# Side-chain preferences at an antibody interface with a DUF3085 protein

A tryptophan, set beside a phenylalanine on a short helix, was the most distinctive residue of the site examined here on a DUF3085 domain-containing protein from Pseudomonadota. Next to this aromatic pair lay strands and loops rich in acidic side chains. The binder was an antibody Fv, and each variant was compared with the current lead, the best design up to that point. All structures and binding outcomes came from computational prediction, and none was measured experimentally.

Target sequence: MHPVIHFRSRLLEVSAEPENPINPIRGSSLLDWLRVRVGDSMVLSEPDPEDWGWASEAECQGRSYLVGAYAEEEVDGNHTWMLQIEKERSFWERLLGRHAMHDDDPCFVRLHALIAAEPRFTDVVVEREP

Starting design: VH: QVQLQESGPGLVKPSETLSLTCTVSGFSVSLHDKHWVRQAPGKGLEWLGVIEIDALTGYNTPFTSRLTISVDTSKNQFSLKLSSVTAADTAVYYCARSFFGTLSHWGQGTLVTVSS VL: EIVLTQSPDFQSVTPKEKVTITCRASQSVGNLLHWYQQKPDQSPKLLIKHAHYLHSGIPSRFSGSGSGTDFTLTINSLEAEDAATYYCQQYLTLPLTFGQGTKLEIK

The two are predicted to dock like this:
């Protein structure tokens, strides 16, 4: 189970994003927006294209994560954004069910706080997906 | 930029210990699962073992008595030692880093020949 | 141990043809099946992850399908540079295992 943060915004420069060479899916501008704001306690890599969107690797408090983003354009020119955050676990951690991602995970808490603090991001909802 | 590079002797005598080092950059060697994979000339890929973020190891069954994988965080390196080698251990040896179950980044490989 | 059996072992193919390579797992691996391309004298390169998803930088002529025990790698409109050996891989259980490989040569 991993969290997905949903929100709506016109703020991010979707039209200026590099083209996703795999599928025409937007998302890199959210990852870039986060990357300059996370500060010294977290490292977020440059976004890479994926079939389903864009992804960065994150390091936070001795752990590695996948941080994925994609956007859908709505009729009114606004965008619905999805930010997924997945904690990487070792083979044995997964097998033994150890160190699963919880609501107080430092990567999640940091990124969620950034999203929630921006007043131009609206309808912020956290869902959990398998 | 994530990079891995193998180093070590290219020639090892039978019965001796094969010793290789993988130097990593672009990530901390204390993160991710780190793997050794080999490929005998003209053959397929053979997984040797892994060392995890907690320095826990897992070795492929044929190698459990001969293989040691270790990490040196001060040098950002992890290492392979394979004892009691024979000609059957002649192969190209790769180090690799996993990300969510895939071997997403590989070193260039280094040929180790076991010969008298 | 999960055994991965690829088919065919070898195929000689004409450029621009569609090529299909299969991988069968001895027990279900869900979608945790990955594909690698290895060109002569090079290290393996991650090609397809989690059965379906292209790795960053991989051309769209490659695709993956399947789940459970039966998986397929497809190359639409083969190019000369696709001459390589292809491996499937799982890490649902220890040990990590590869298929035996499928070698493609261009006629």

Residues are numbered sequentially along each chain, without an antibody numbering scheme. In the starting model, CDR-H2 and CDR-L3 met the target helix bearing F91 and W92. CDR-H3 lay across the strands around target E57 and L66, CDR-H1 reached from target E59 to F91, and CDR-L2 faced the loop containing target D51.

## CDR-L2, CDR-L3 and CDR-H1 around the site

The first variant, H to K at light-chain position 52, was predicted to bind about as well as the starting design, which remained the current lead. Both side chains only grazed target D51. A lysine might be expected to pair with that aspartate, but no salt bridge formed in the model.

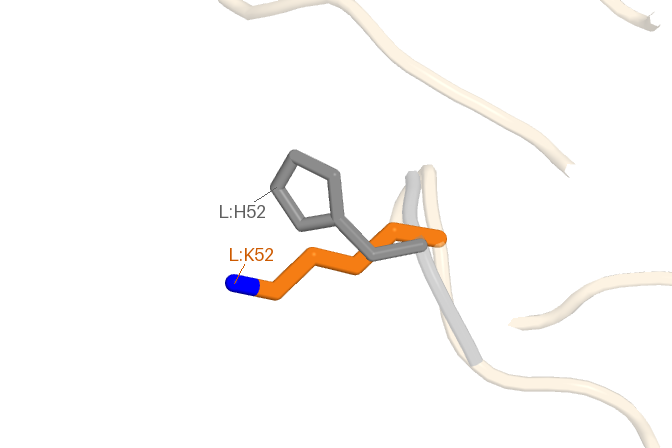
H to K at light-chain position 52, with the old side chain gray and the new one orange; target residues, blue in close-ups, are too distant to be drawn here. Here and below, any dashes link polar atoms that lie close in one sampled model; some don't hold up in repeat predictions, and the text doesn't count them.

Changing L to W at heavy-chain position 31 gave a far poorer predicted binder. The leucine had rested against target E59, G62 and R63, whereas the tryptophan variant could not be placed reliably on the target. The indole may have been too bulky for this spot, although there was no dependable structure to confirm it. Leucine was kept.

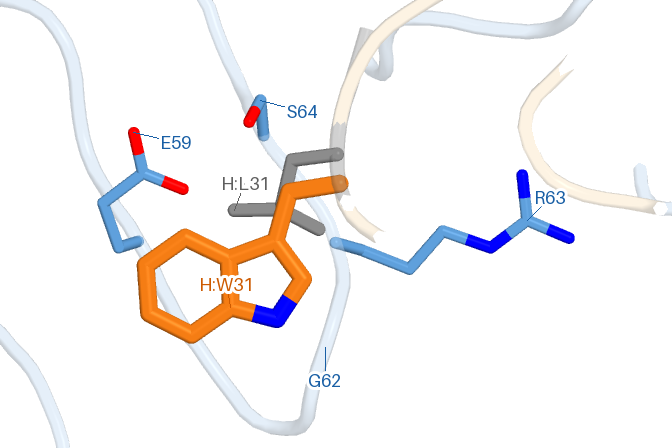
L to W at heavy-chain position 31, with target E59, G62, R63 and S64.

The mutation Y to H at light-chain position 53 was computed to be favorable, and this variant became the current lead. Tyrosine had lain against target D51 and W52. Histidine gave up the W52 contact but stayed against D51 and formed a hydrogen bond to it, while the backbone hydrogen bond from light-chain L54 to D51 disappeared. The smaller polar ring plausibly suited the aspartate well enough to outweigh both losses.

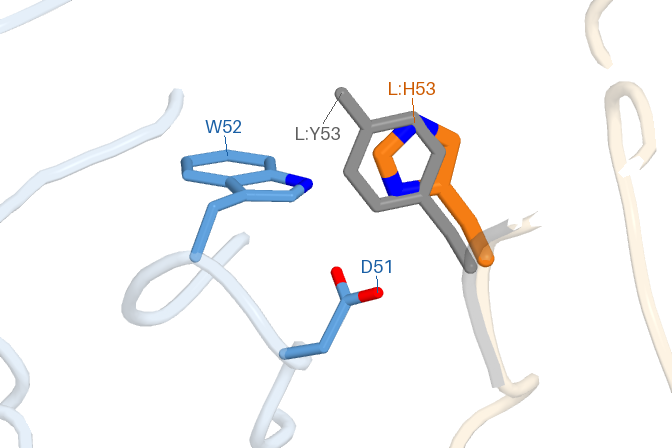
Y to H at light-chain position 53, with target D51 and W52.

With T to L at light-chain position 93, predicted binding was essentially unchanged, and the mutation was not retained. Threonine and leucine alike made only glancing contact with target F91, so the added hydrophobic surface apparently found little to cover.

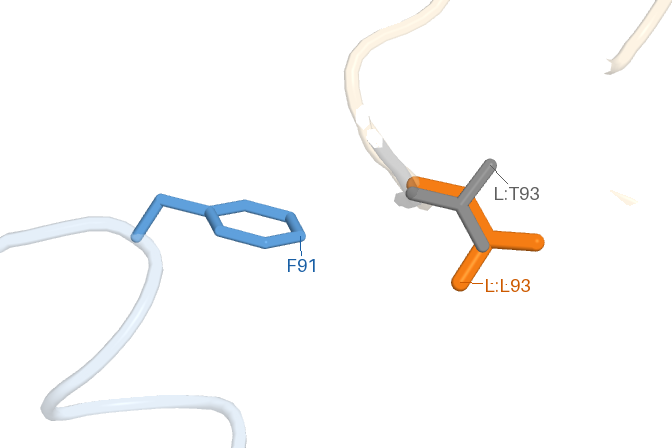
T to L at light-chain position 93, with target F91.

A variant carrying L to R at heavy-chain position 31 was predicted to bind worse and was set aside. Arginine formed a salt bridge with target E59 and still touched G62, but it lost the leucine's packing against E59 and R63. Taken with the tryptophan result, this suggested that a nonpolar side chain of moderate size fitted here better than a larger one. Charged groups must shed water to pair, so a new salt bridge need not repay the packing it replaces.

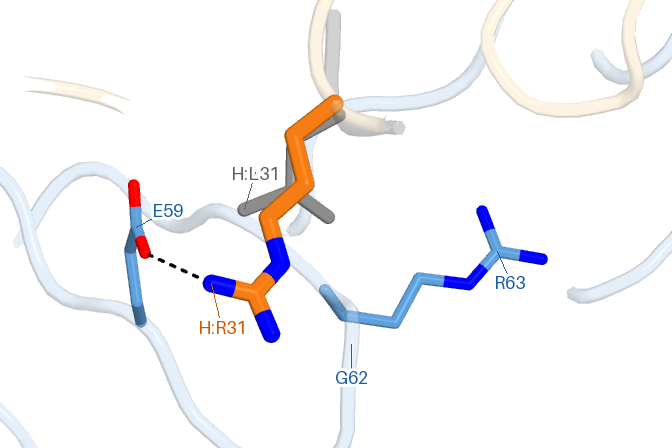
L to R at heavy-chain position 31, with target E59, G62 and R63.

The change of D to N at heavy-chain position 33 was computed to be unfavorable. Aspartate had sat against target S90 and made a hydrogen bond to the backbone of F91, whereas asparagine only brushed E88, R89 and S90. A carboxylate is well suited to the free backbone NH groups at the start of a helix, which may explain why the neutral amide was a poor substitute.

The neighbouring contacts also shifted. Heavy-chain H32 lost hydrogen bonds to target S64 and E88, and heavy-chain L31 came away from target R63. Heavy-chain E52 gained packing against target F91 and a hydrogen bond to its backbone, and heavy-chain D54 gained a hydrogen bond to target S90. These gains evidently did not compensate, and aspartate stayed at position 33.

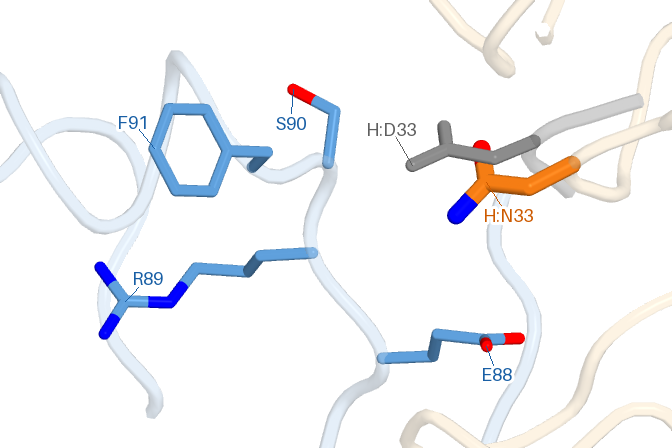
D to N at heavy-chain position 33, with target E88, R89, S90 and F91.

## CDR-H3 on the strands and CDR-L3 at the helix

Combining F to Y at heavy-chain position 99 with F to R at heavy-chain position 100 produced a far poorer predicted binder, which was dropped. In the current lead, heavy-chain F99 lay against target E57, Y65, L66 and E88. Heavy-chain F100 covered target L66, E86, K87 and E88 and made a backbone hydrogen bond to E88. No trustworthy arrangement of the complex emerged for the variant. More polar side chains may have disrupted the packing around target L66, but the effects of the two mutations could not be separated.

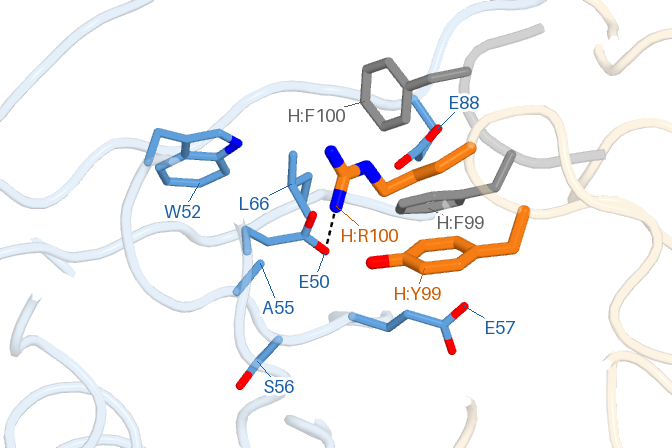
F to Y at heavy-chain position 99 and F to R at position 100, with target residues including E50, W52, E57, L66 and E88.

The mutation Y to M at light-chain position 91 was computed to be neutral, leaving the current lead in place. The tyrosine had packed against target F91, while methionine scarcely reached it. Loosening this aromatic contact seemed to cost little.

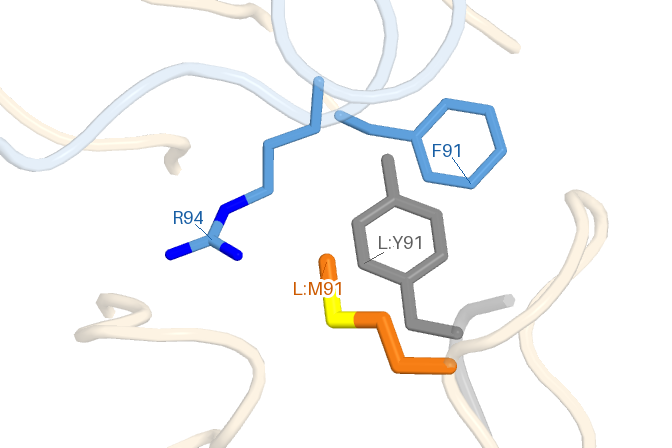
Y to M at light-chain position 91, with target F91 and R94.

At the same light-chain position, Y to A gave neither a better nor a poorer predicted binder. Alanine had no persistent contact with the target. Tyrosine was retained, but the two variants together implied that its contact with target F91 contributed little.

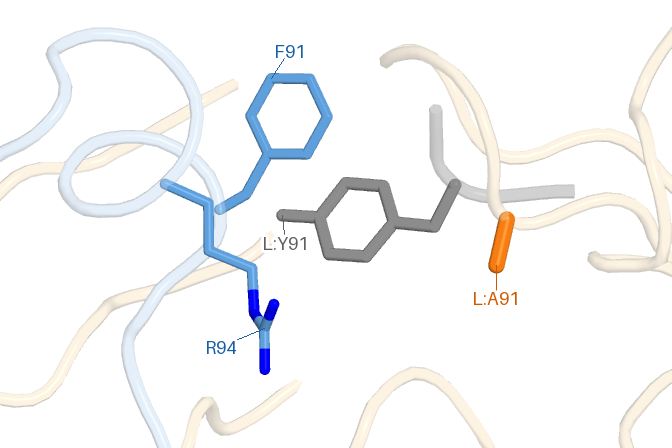
Y to A at light-chain position 91, with target F91 and R94.

A variant pairing R to L at heavy-chain position 97 with L to F at light-chain position 94 was predicted to bind far worse, and neither mutation was kept. The arginine had formed a salt bridge with target E57, and the light-chain leucine had nestled against target F91 and W92. The variant's placement was too uncertain for its contacts to be read. Loss of the charge pair, crowding at the helix, or both could have been responsible.

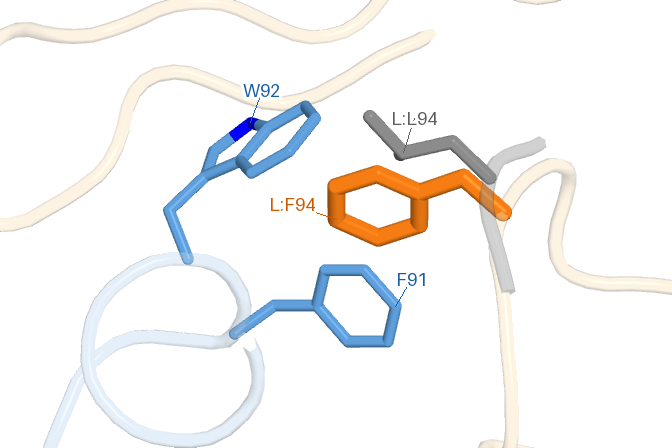
L to F at light-chain position 94, with target F91 and W92.

Together, F to V at heavy-chain position 99 and L to I at light-chain position 92 were computed to be strongly unfavorable and were discarded. The phenylalanine had packed broadly across the target strands, whereas the leucine had only skimmed target F91. The variant had no well-defined binding mode. The earlier contacts made loss of the ring the likelier cause, although an effect of isoleucine on the shape of CDR-L3 could not be excluded.

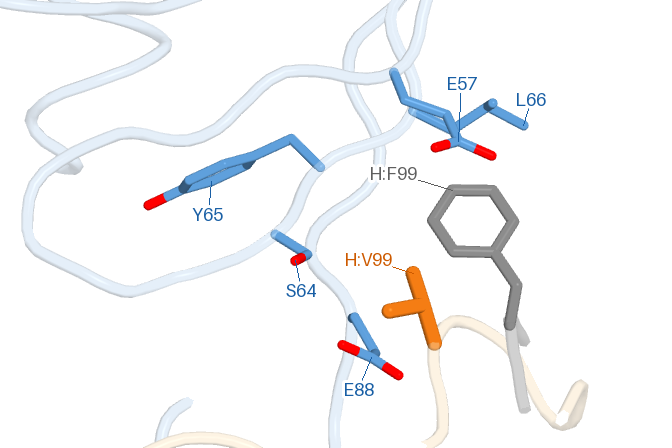
F to V at heavy-chain position 99, with target E57, S64, Y65, L66 and E88.

Made alone, F to L at heavy-chain position 99 yielded a poorer predicted binder. Leucine kept only marginal contact with target E57 and E88 and no longer packed against Y65 or L66. Elsewhere, light-chain S56 lost its contact with target D48. Hydrophobic character thus appeared insufficient without the reach and flat face of the phenyl ring, and phenylalanine was kept.

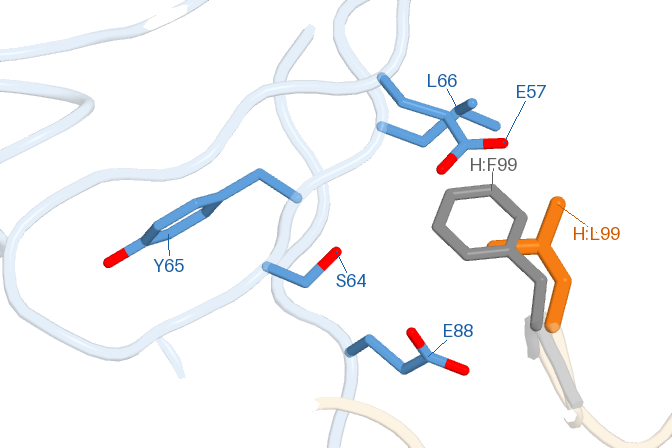
F to L at heavy-chain position 99, with target E57, S64, Y65, L66 and E88.

## The heavy chain around the helical tryptophan

The combination of L to R at heavy-chain position 56 and G to Q at heavy-chain position 101 was predicted to bind better, and both mutations passed into the current lead. Leucine had hardly reached target W92, whereas arginine packed against it. Glycine had made no lasting target contact, whereas glutamine lay against target R94. Heavy-chain F100 also gained contact with target Y65, while light-chain L94 lost contact with target W92. The longer side chains probably helped by reaching the helix, and arginine often pairs well with an indole ring, but neither mutation was tested alone.

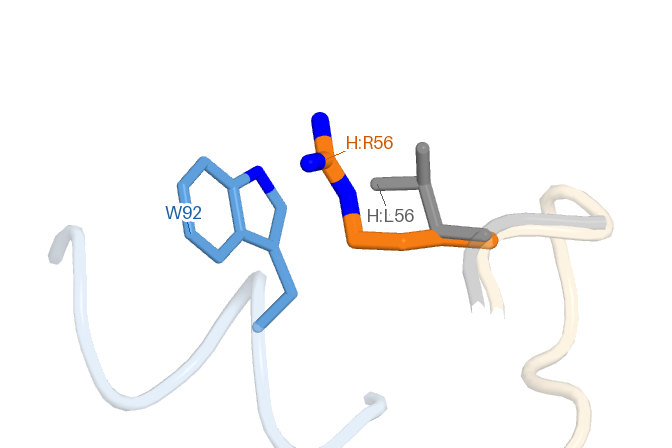
L to R at heavy-chain position 56, with target W92.

Changing E to D at heavy-chain position 52 gave a better predicted binder, which became the current lead. Aspartate preserved the hydrogen bond to target S90 and the packing against S90 and W92, but lacked the glutamate's hydrogen bond to the W92 backbone. Heavy-chain V50 now met target W92, and heavy-chain I53 met target R63. Against these gains, heavy-chain F100 lost its contact with target Y65, and heavy-chain D54 came close to the like-charged target E93. The shorter acid may have let CDR-H2 settle nearer the target, with a net benefit in packing.

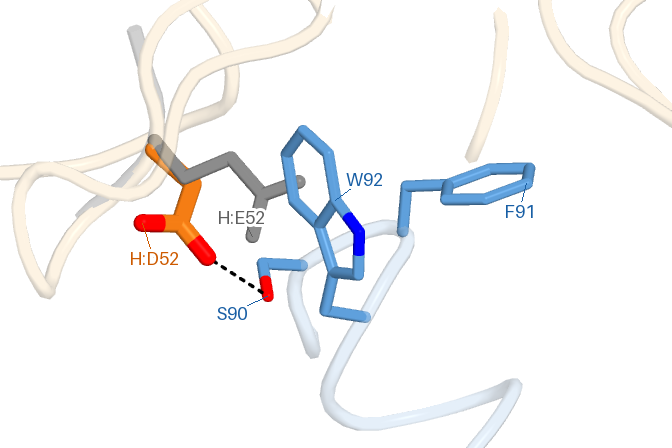
E to D at heavy-chain position 52, with target S90, F91 and W92.

## The interface as a whole

That last variant was the best overall and a far better predicted binder than the starting design, with a confidently modelled interface. It carried Y to H at light-chain position 53 and, in the heavy chain, E to D at position 52, L to R at position 56 and G to Q at position 101.

Final design: VH: QVQLQESGPGLVKPSETLSLTCTVSGFSVSLHDKHWVRQAPGKGLEWLGVIDIDARTGYNTPFTSRLTISVDTSKNQFSLKLSSVTAADTAVYYCARSFFQTLSHWGQGTLVTVSS VL: EIVLTQSPDFQSVTPKEKVTITCRASQSVGNLLHWYQQKPDQSPKLLIKHAHHLHSGIPSRFSGSGSGTDFTLTINSLEAEDAATYYCQQYLTLPLTFGQGTKLEIK

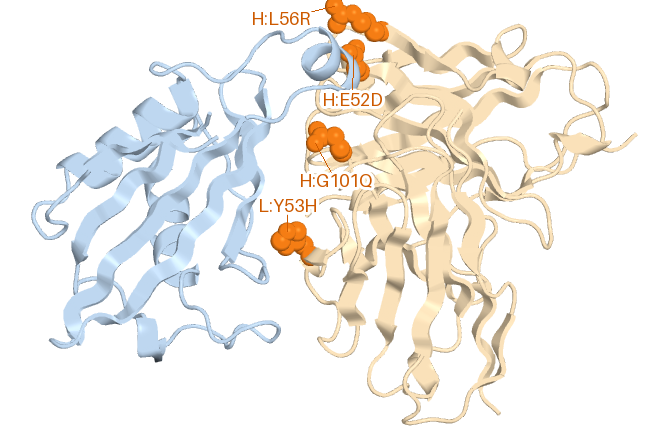
The final complex, with the target pale blue, the binder pale orange and the side chains that differ from the start shown as orange spheres.

Across the target strands, the predictions favored phenylalanine at heavy-chain position 99 and leucine at heavy-chain position 31. They also supported keeping heavy-chain F100 against target L66 and heavy-chain R97 paired with target E57, although these were changed only in double mutants. At the start of the helix they favored short acidic side chains at heavy-chain positions 33 and 52. Along the helix, long polar side chains at heavy-chain positions 56 and 101, reaching target W92 and R94, were favored as a pair. At the acidic loop, the preference was for a histidine at light-chain position 53 that hydrogen-bonded to target D51.

Light-chain positions 52, 91 and 93 were indifferent to the substitutions tried. The changes to avoid, according to the predictions, were a smaller aliphatic side chain at heavy-chain position 99, a neutral amide at heavy-chain position 33, and a large side chain at heavy-chain position 31, even one that offered a salt bridge.